Target, the EIIB component of a Lactococcus PTS system transporter: MLQIGLFCTTSLSGTILIGLLKEKIKDFEKEIKVMSFPLSEVLMVGKDCDCILLSPQARFNYQKIKKEFSDEKLIMIPAEDFVSDDVSRIAEAIKAKLK

Starting binder, an antibody Fv: VH: QVQLVQSGAEVKKPGSSVKVSCKASGGTFGDIIIGWVRQAPGQGLEWVGSVILFDGTTNYARKFQGRVTITADKSSNIAYMELTSLRFEDTAVYYCARALALVNLDDPSKKMYTIFVWGQGTTVTVSS VL: QSALTQPPSASGSPGQSVTISCTGTYNDMGDDNFVSWYQQHAGKVPKLMIFEDDKRPSGVPDRFSGSKSGNTASLTVSGLQAEDEADYYCSSNDLITTEVVFGGGTKLTVL

Folding the sequences together gives this model.
Amino acid sequence: MLQIGLFCTTSLSGTILIGLLKEKIKDFEKEIKVMSFPLSEVLMVGKDCDCILLSPQARFNYQKIKKEFSDEKLIMIPAEDFVSDDVSRIAEAIKAKLK
Amino acid sequence: QVQLVQSGAEVKKPGSSVKVSCKASGGTFGDIIIGWVRQAPGQGLEWVGSVILFDGTTNYARKFQGRVTITADKSSNIAYMELTSLRFEDTAVYYCARALALVNLDDPSKKMYTIFVWGQGTTVTVSS
Amino acid sequence: QSALTQPPSASGSPGQSVTISCTGTYNDMGDDNFVSWYQQHAGKVPKLMIFEDDKRPSGVPDRFSGSKSGNTASLTVSGLQAEDEADYYCSSNDLITTEVVFGGGTKLTVL
């Protein structure tokens, strides 16, 4: 089972984003679990993830976070997509990373 | 798609108040931040303040502190901006805006707003 | 007075390139800050053209580009077209007050 971690600033959680992502990746050949965590936990919890999704609010800390994790794990959600509830590019990036 | 729809034009007398509404649809990932920006006739853009729809947290530009109240109705996704003690120079188009706040994990008190979507604007005319 | 300084006007002929500058202080424009650019046609609402100094939203032509060096940001419009005639505003944040700050705007005329 592959673990995707979504790291957000919001107390709303990524429930809607997770639901939309699960629908877009439901036909992926491997079993995938998607969970959300506070953005402040990324350096600790991200170590246990196969793929790390960063909300765009982390833009200031991206280079620091990138130093701690492989580029092959890490996806920064585009701010435009996040604002518009668009998961299309995110889903394609996940599939590419988890092959 | 994120859309912002504002209430209609207002004509007000000096010393009165105005309350402009902004209904947001879409943009449900994370906190929805509604900013307010005004533009006087022939002038540039000016920040008024913001509200987080989820919890009602506000940030007011220092120029408007004491005269502006920005509120949110989370159940309807409507933000409101009320400006009191109106003056002739408050005549402007008032825009609501969907903003994204960038945060610094090393200093959470530092936030930066970028405006991605603008409402259609509400003209407020202060006239005697 | 605006916190960010822009030239009040700029002009160019069709096909030329025009660059609009936006200058602030380190607090408004330094390395820990990001600049956005907004286009506003007469009588219309503003539209985001550039964010995070140099990123274009989907649907903005690639002839629009942004950059930032030191305390100065630049918007460059290459291959100038008649429809580019508009007001252009830079924007950043005051990192102390967390307020959004705007430049005074630049009226771009296509000759």

The site was largely helical. On the target, Gln57, Arg59, Phe60, Asn61 and Lys64 met the binder's CDR-H3, with Arg59 and Phe60 also meeting the light chain. A hydrophobic and acidic target stretch, Ala79 to Asp85, faced both chains, while target Thr10 to Leu20 lay near CDR-H1 and CDR-H2. Residues are numbered sequentially along each chain. Every structure and binding outcome described here was computed, and none was measured.

## Step 1: heavy-chain V103L

Heavy-chain V103L made essentially no difference to predicted binding. Either residue at this CDR-H3 position rested against target Gln57 and formed a backbone-to-backbone hydrogen bond with it, a bond that needs no particular side chain. Valine was retained.

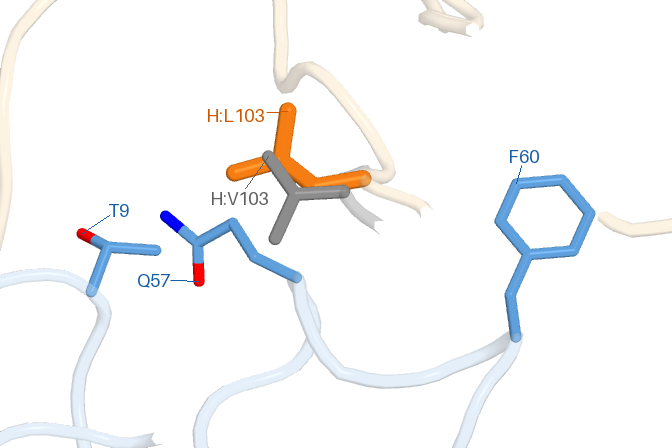
Heavy-chain V103L with target Thr9, Gln57 and Phe60, showing the old side chain in gray, the new one in orange and target residues in blue. These views use one predicted model apiece and draw its polar contacts as dashes; a bond that most other predictions lack is treated as absent in the text.

## Step 2: heavy-chain T114I

The heavy-chain T114I form was predicted to grip the target more tightly. Neither residue touched the target consistently, so contacts did not explain the gain. Isoleucine keeps threonine's branching but is nonpolar, and may have steadied CDR-H3 from within. This variant became the working design.

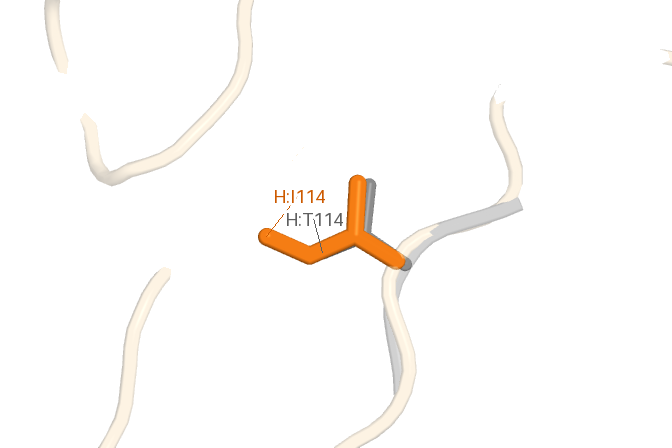
Heavy-chain T114I, with no target residue near enough to draw.

## Step 3: heavy-chain F29L

In the heavy-chain F29L variant, the modelled hold on the target was weaker. Phe29 of CDR-H1 had lain against target Leu17, Leu20, Phe82, Asp85 and Val87, its backbone hydrogen-bonded to Asp85. Leucine kept no stable contact, and heavy-chain Val2 and Thr28 lost their links to target Val83 and Asp85, respectively. The ring apparently suited this mostly hydrophobic patch in the pose then adopted, and it was kept.

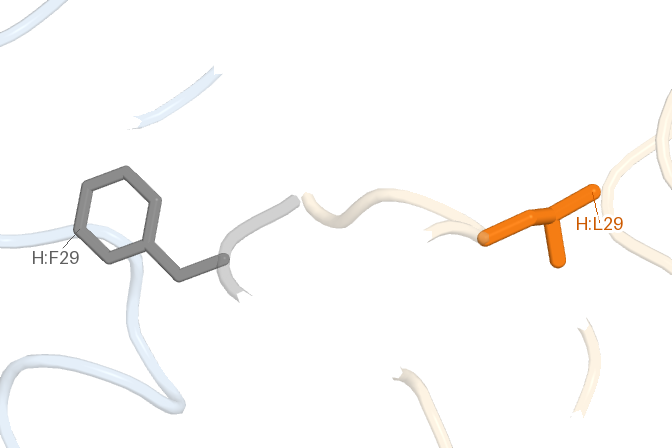
Heavy-chain F29L, with the old binder superimposed on the new pose and no target residue near enough to draw.

## Step 4: light-chain E52W

With light-chain E52W installed, the Fv was predicted to be a far inferior binder. Glu52 of CDR-L2 had lain along target Arg59 and formed a salt bridge with it. With tryptophan, the complex could not be modelled reliably. Lost charge or added bulk could have been responsible, and the edit was dropped.

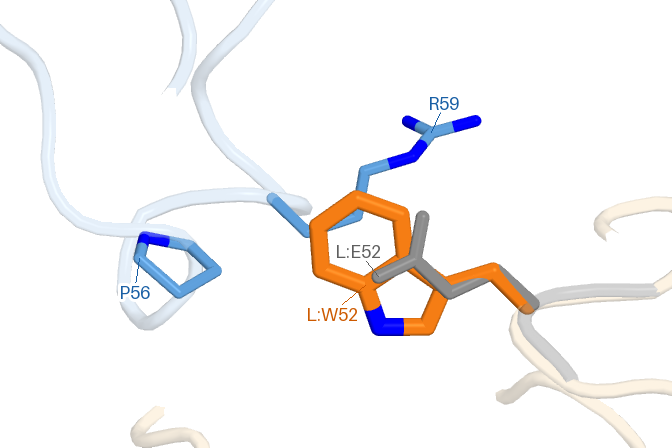
Light-chain E52W superimposed on the earlier design's pose, with target Pro56 and Arg59.

## Step 5: light-chain F51D

Light-chain F51D was examined next, and it greatly diminished computed binding. This framework phenylalanine had only grazed target Ala79, yet the variant had no dependable binding pose. So light a contact hardly explained the loss, although a charge in place of the ring may have disturbed packing beneath the loops. Phenylalanine stayed.

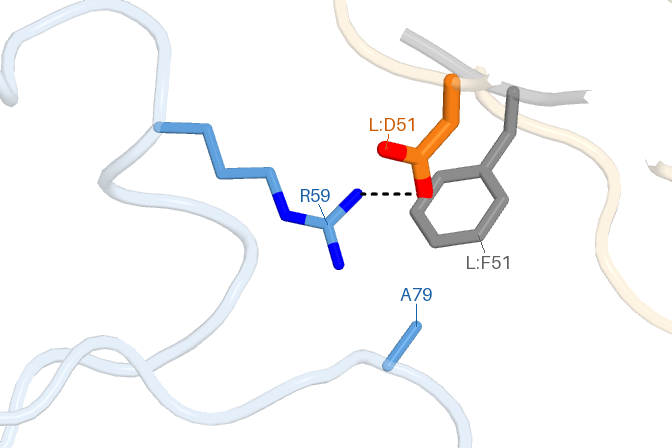
Light-chain F51D with target Arg59 and Ala79.

## Step 6: light-chain E52I

For light-chain E52I, the predicted change in binding was a large decrease. Isoleucine cannot reproduce the salt bridge to target Arg59, and the binder's placement again became uncertain. Because two differently sized hydrophobic residues fared alike, loss of the carboxylate seemed the likelier cause. Glutamate was retained.

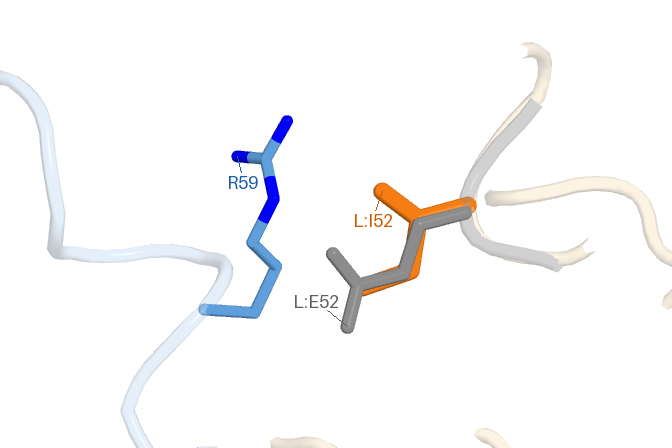
Light-chain E52I superimposed on the earlier design's pose, with target Arg59.

## Step 7: heavy-chain D106N

The heavy-chain D106N form was predicted to grip the target far less tightly. Asp106 of CDR-H3 had made a hydrogen bond to target Asn61 and a salt bridge to target Lys64, whereas the variant gave no trustworthy complex. Asparagine has a similar size and can still hydrogen-bond, which pointed to the charge as the important feature. The edit was discarded.

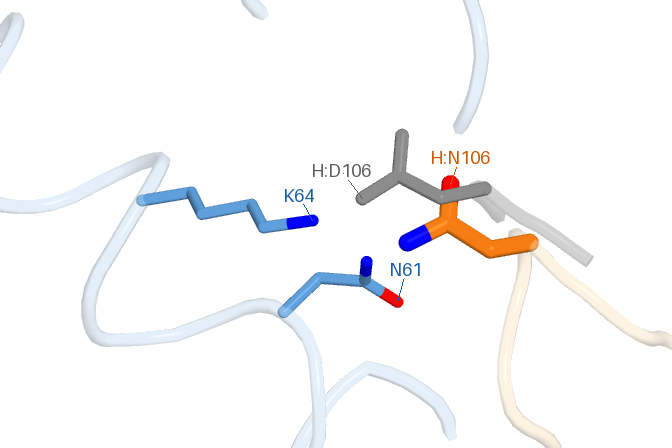
Heavy-chain D106N with target Asn61 and Lys64.

## Step 8: heavy-chain D106R

In the heavy-chain D106R variant, the computed hold was much weaker. No reliable pose emerged, plausibly because a long, positive side chain had replaced the acidic partner of target Lys64. The working design kept aspartate.

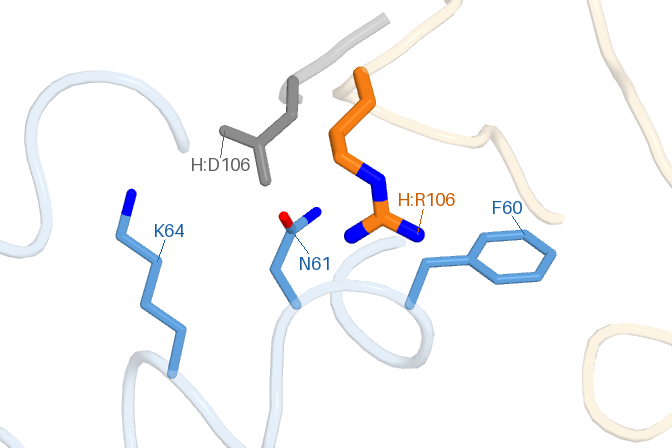
Heavy-chain D106R with target Phe60, Asn61 and Lys64.

## Step 9: light-chain S58R

With light-chain S58R installed, the Fv was predicted to be a superior binder. Ser58 of CDR-L2 had hydrogen-bonded to target Glu80 through both backbone and side chain. Arginine kept the backbone bond, lay against target Glu80 and Arg89, and formed salt bridges with target Glu80 and Asp81. That acidic pair apparently outweighed any repulsion from target Arg89. Elsewhere, heavy-chain Arg98 gained a hydrogen bond to the backbone of target Val83, while heavy-chain Thr28 left target Ile16. The edit was carried forward.

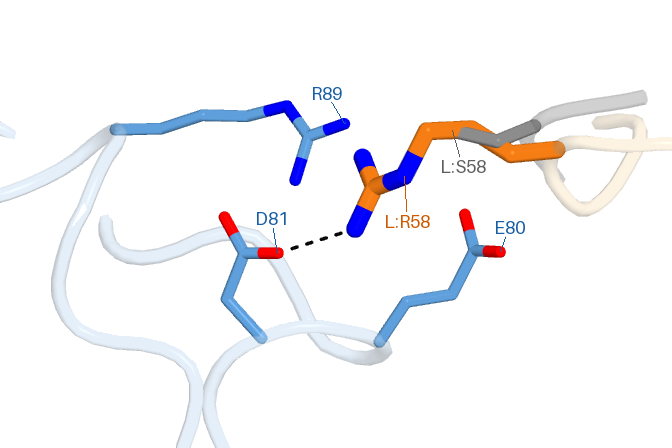
Light-chain S58R with target Glu80, Asp81 and Arg89.

## Step 10: light-chain R58G

When light-chain R58G was examined, predicted binding was diminished. Glycine, lacking a side chain, only brushed target Glu80 and gave up the salt bridges, supporting the view that reaching the acidic pair mattered. Arginine remained.

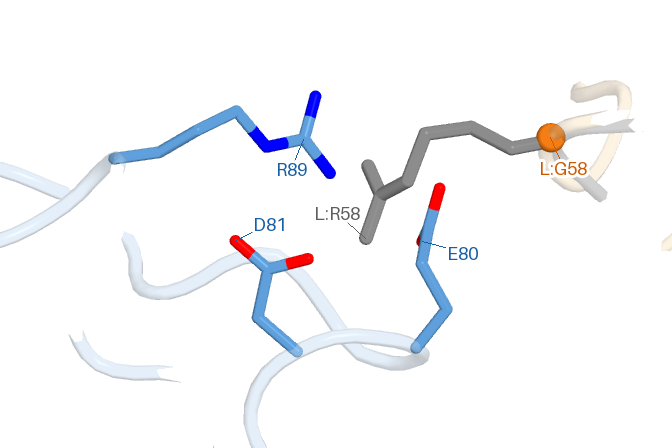
Light-chain R58G with target Glu80, Asp81 and Arg89.

## Step 11: heavy-chain D31E/L105Y and light-chain P57W

For heavy-chain D31E/L105Y combined with light-chain P57W, the predicted change in binding was an increase. Heavy-chain residue 31, in CDR-H1, traded a hydrogen bond to target Thr9 for packing against Thr10. In CDR-H3, Tyr105 preserved leucine's contacts with target Leu39 and Asn61 and also reached Ser40 and Val42. In CDR-L2, Pro57 had scarcely met target Glu80, whereas Trp57 covered target Ala79, Glu80 and Val83.

Heavy-chain Asn104 also gained a hydrogen bond to target Asn61, while heavy-chain Val2, Arg98 and Phe116 lost contacts with target Ser84, Val83 and Ala79, respectively. The larger aromatic surfaces may have helped, but no single edit could be credited. All three entered the working design.

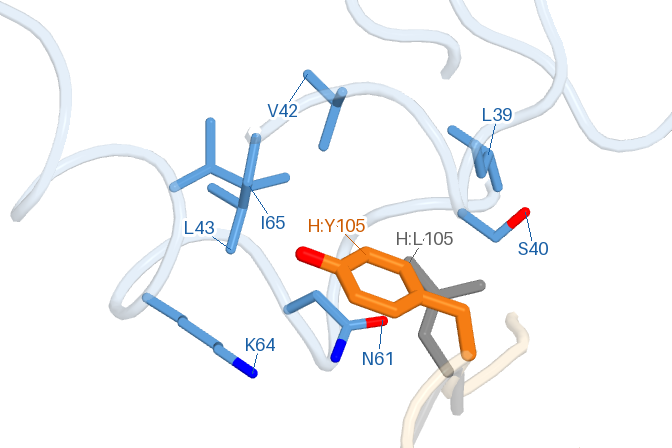
Heavy-chain L105Y with target Leu39, Ser40, Val42, Leu43, Asn61, Lys64 and Ile65.

## Step 12: light-chain K55E

The light-chain K55E form was predicted to grip the target about as tightly. Lys55 of CDR-L2 had sat near the like-charged target Arg59, but glutamate formed no lasting contact in its place. Any repulsion there was probably minor, and lysine was kept.

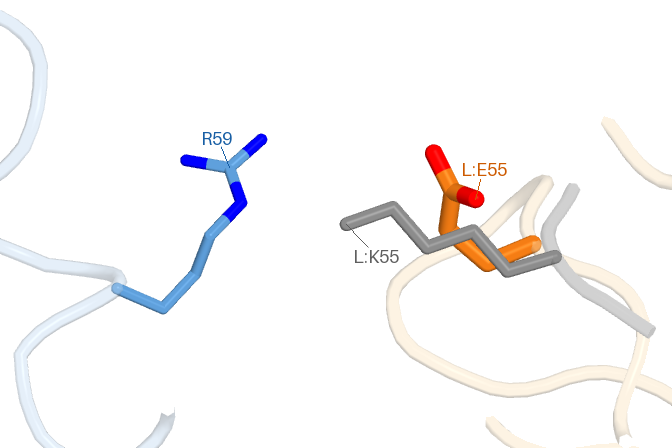
Light-chain K55E with target Arg59.

## Step 13: light-chain W57E

In the light-chain W57E variant, the modelled hold was much weaker. Tryptophan's packing across target Ala79, Glu80 and Val83 shrank to a glancing contact with Glu80. CDR-H3 contacts also shifted: Leu100 and Phe116 gained packing, while Val103 and Tyr105 lost some. An acid was probably ill suited to a surface that was partly nonpolar and already negative. Tryptophan stayed.

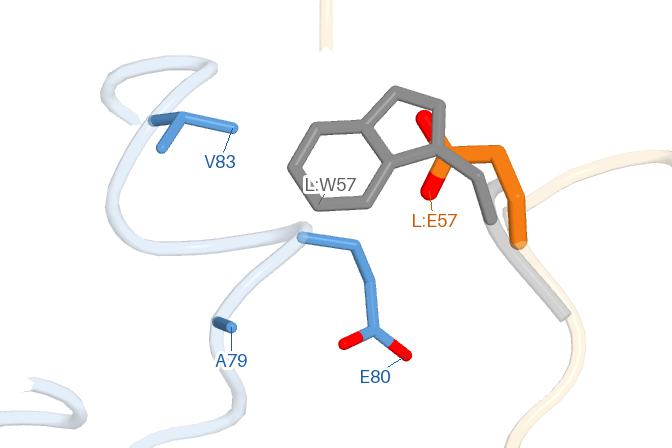
Light-chain W57E with target Ala79, Glu80 and Val83.

## Step 14: heavy-chain D106A

With heavy-chain D106A installed, the Fv was expected to be a far inferior binder. The salt bridge to target Lys64 disappeared, and alanine only skimmed target Asn61. Heavy-chain Val103 and Tyr105 also lost packing against target Gln57 and Val42, respectively. An amide, a base and a small nonpolar residue had each proved costly here, implying a need for negative charge. Aspartate was retained.

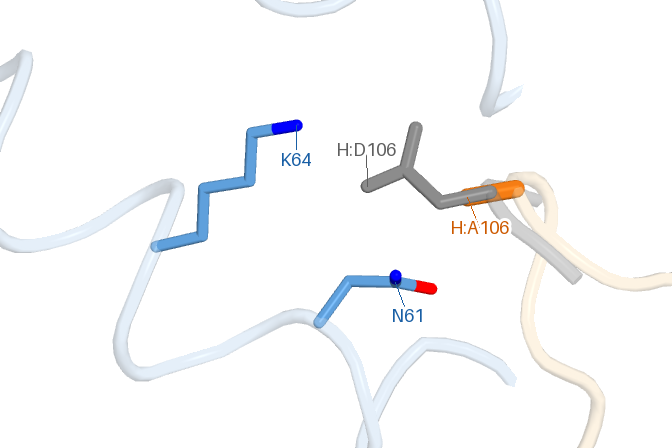
Heavy-chain D106A with target Asn61 and Lys64.

## Step 15: heavy-chain F116Y

Heavy-chain F116Y was then examined, and computed binding was essentially unaffected. Both rings at this CDR-H3 position rested on target Val83, and the added hydroxyl found no target partner. The working design was unchanged.

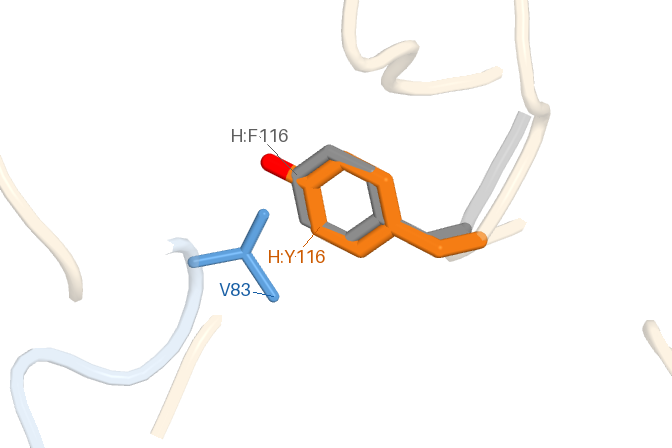
Heavy-chain F116Y with target Val83.

## Step 16: heavy-chain F29L

Heavy-chain F29L, repeated on the current working design, produced no clear change in predicted binding. By this stage Phe29 contacted only target Ile16, which leucine still touched faintly. The ring had less to lose than in step 3, which probably explained why the same edit fared differently. It was not adopted.

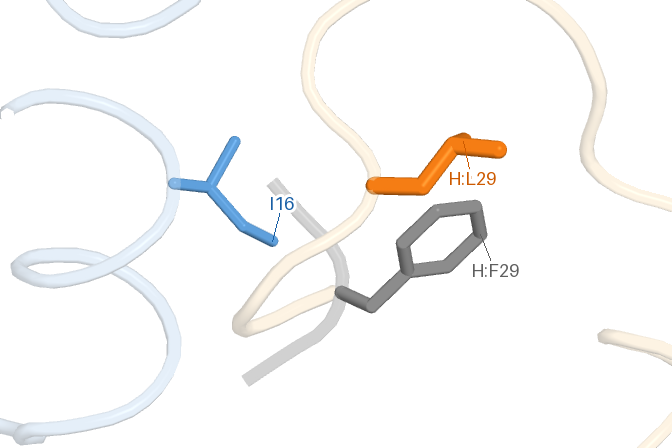
Heavy-chain F29L with target Ile16.

## Step 17: heavy-chain L102V

The heavy-chain L102V form was predicted to grip the target far less tightly. Leu102 of CDR-H3 had nestled against target Arg59 and Phe60, and the variant could not be placed with confidence. Valine is also hydrophobic, but it is shorter and branches nearer the backbone, so it may have fallen short of these residues or distorted the loop. Leucine was kept.

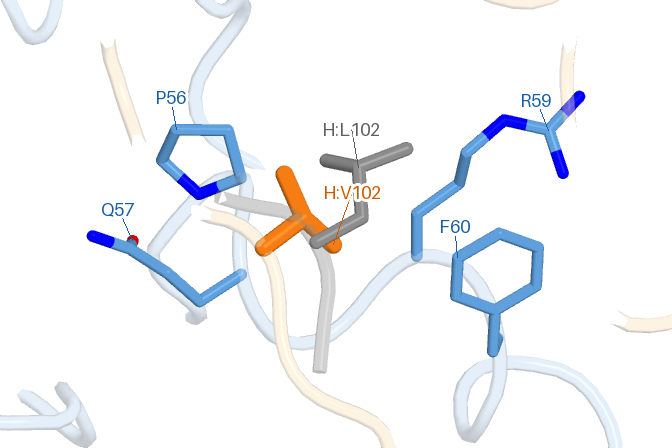
Heavy-chain L102V with target Pro56, Gln57, Arg59 and Phe60.

## The final design and the target's preferences

The best design overall carried heavy-chain D31E/L105Y/T114I and light-chain P57W/S58R. It was predicted to bind far better than the starting Fv, with a confidently modelled interface.

Final sequence: VH: QVQLVQSGAEVKKPGSSVKVSCKASGGTFGEIIIGWVRQAPGQGLEWVGSVILFDGTTNYARKFQGRVTITADKSSNIAYMELTSLRFEDTAVYYCARALALVNYDDPSKKMYIIFVWGQGTTVTVSS VL: QSALTQPPSASGSPGQSVTISCTGTYNDMGDDNFVSWYQQHAGKVPKLMIFEDDKRWRGVPDRFSGSKSGNTASLTVSGLQAEDEADYYCSSNDLITTEVVFGGGTKLTVL

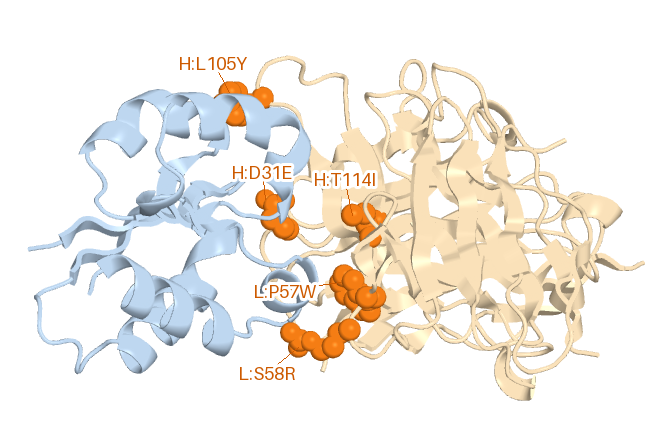
The final complex, with the target in pale blue, the binder in pale orange and side chains that differ from the start as orange spheres.

The predictions favored matched charges at three places: acids at heavy-chain 106 and light-chain 52, facing target Lys64 and Arg59, and arginine at light-chain 58, facing target Glu80 and Asp81. They also favored leucine at heavy-chain 102 against target Arg59 and Phe60, with aromatic residues at light-chain 51 and 57 beside target Ala79. Isoleucine at heavy-chain 114 helped without steady target contact, whereas heavy-chain Glu31 and Tyr105 were supported only as part of a combination.

Heavy-chain 103 and 116 tolerated conservative edits, light-chain 55 tolerated charge reversal, and heavy-chain Phe29 outperformed leucine only while it was broadly packed. For predicted binding, the changes to avoid were removing the salt-bridging side chains, putting acids at light-chain 51 or 57, and shortening heavy-chain Leu102.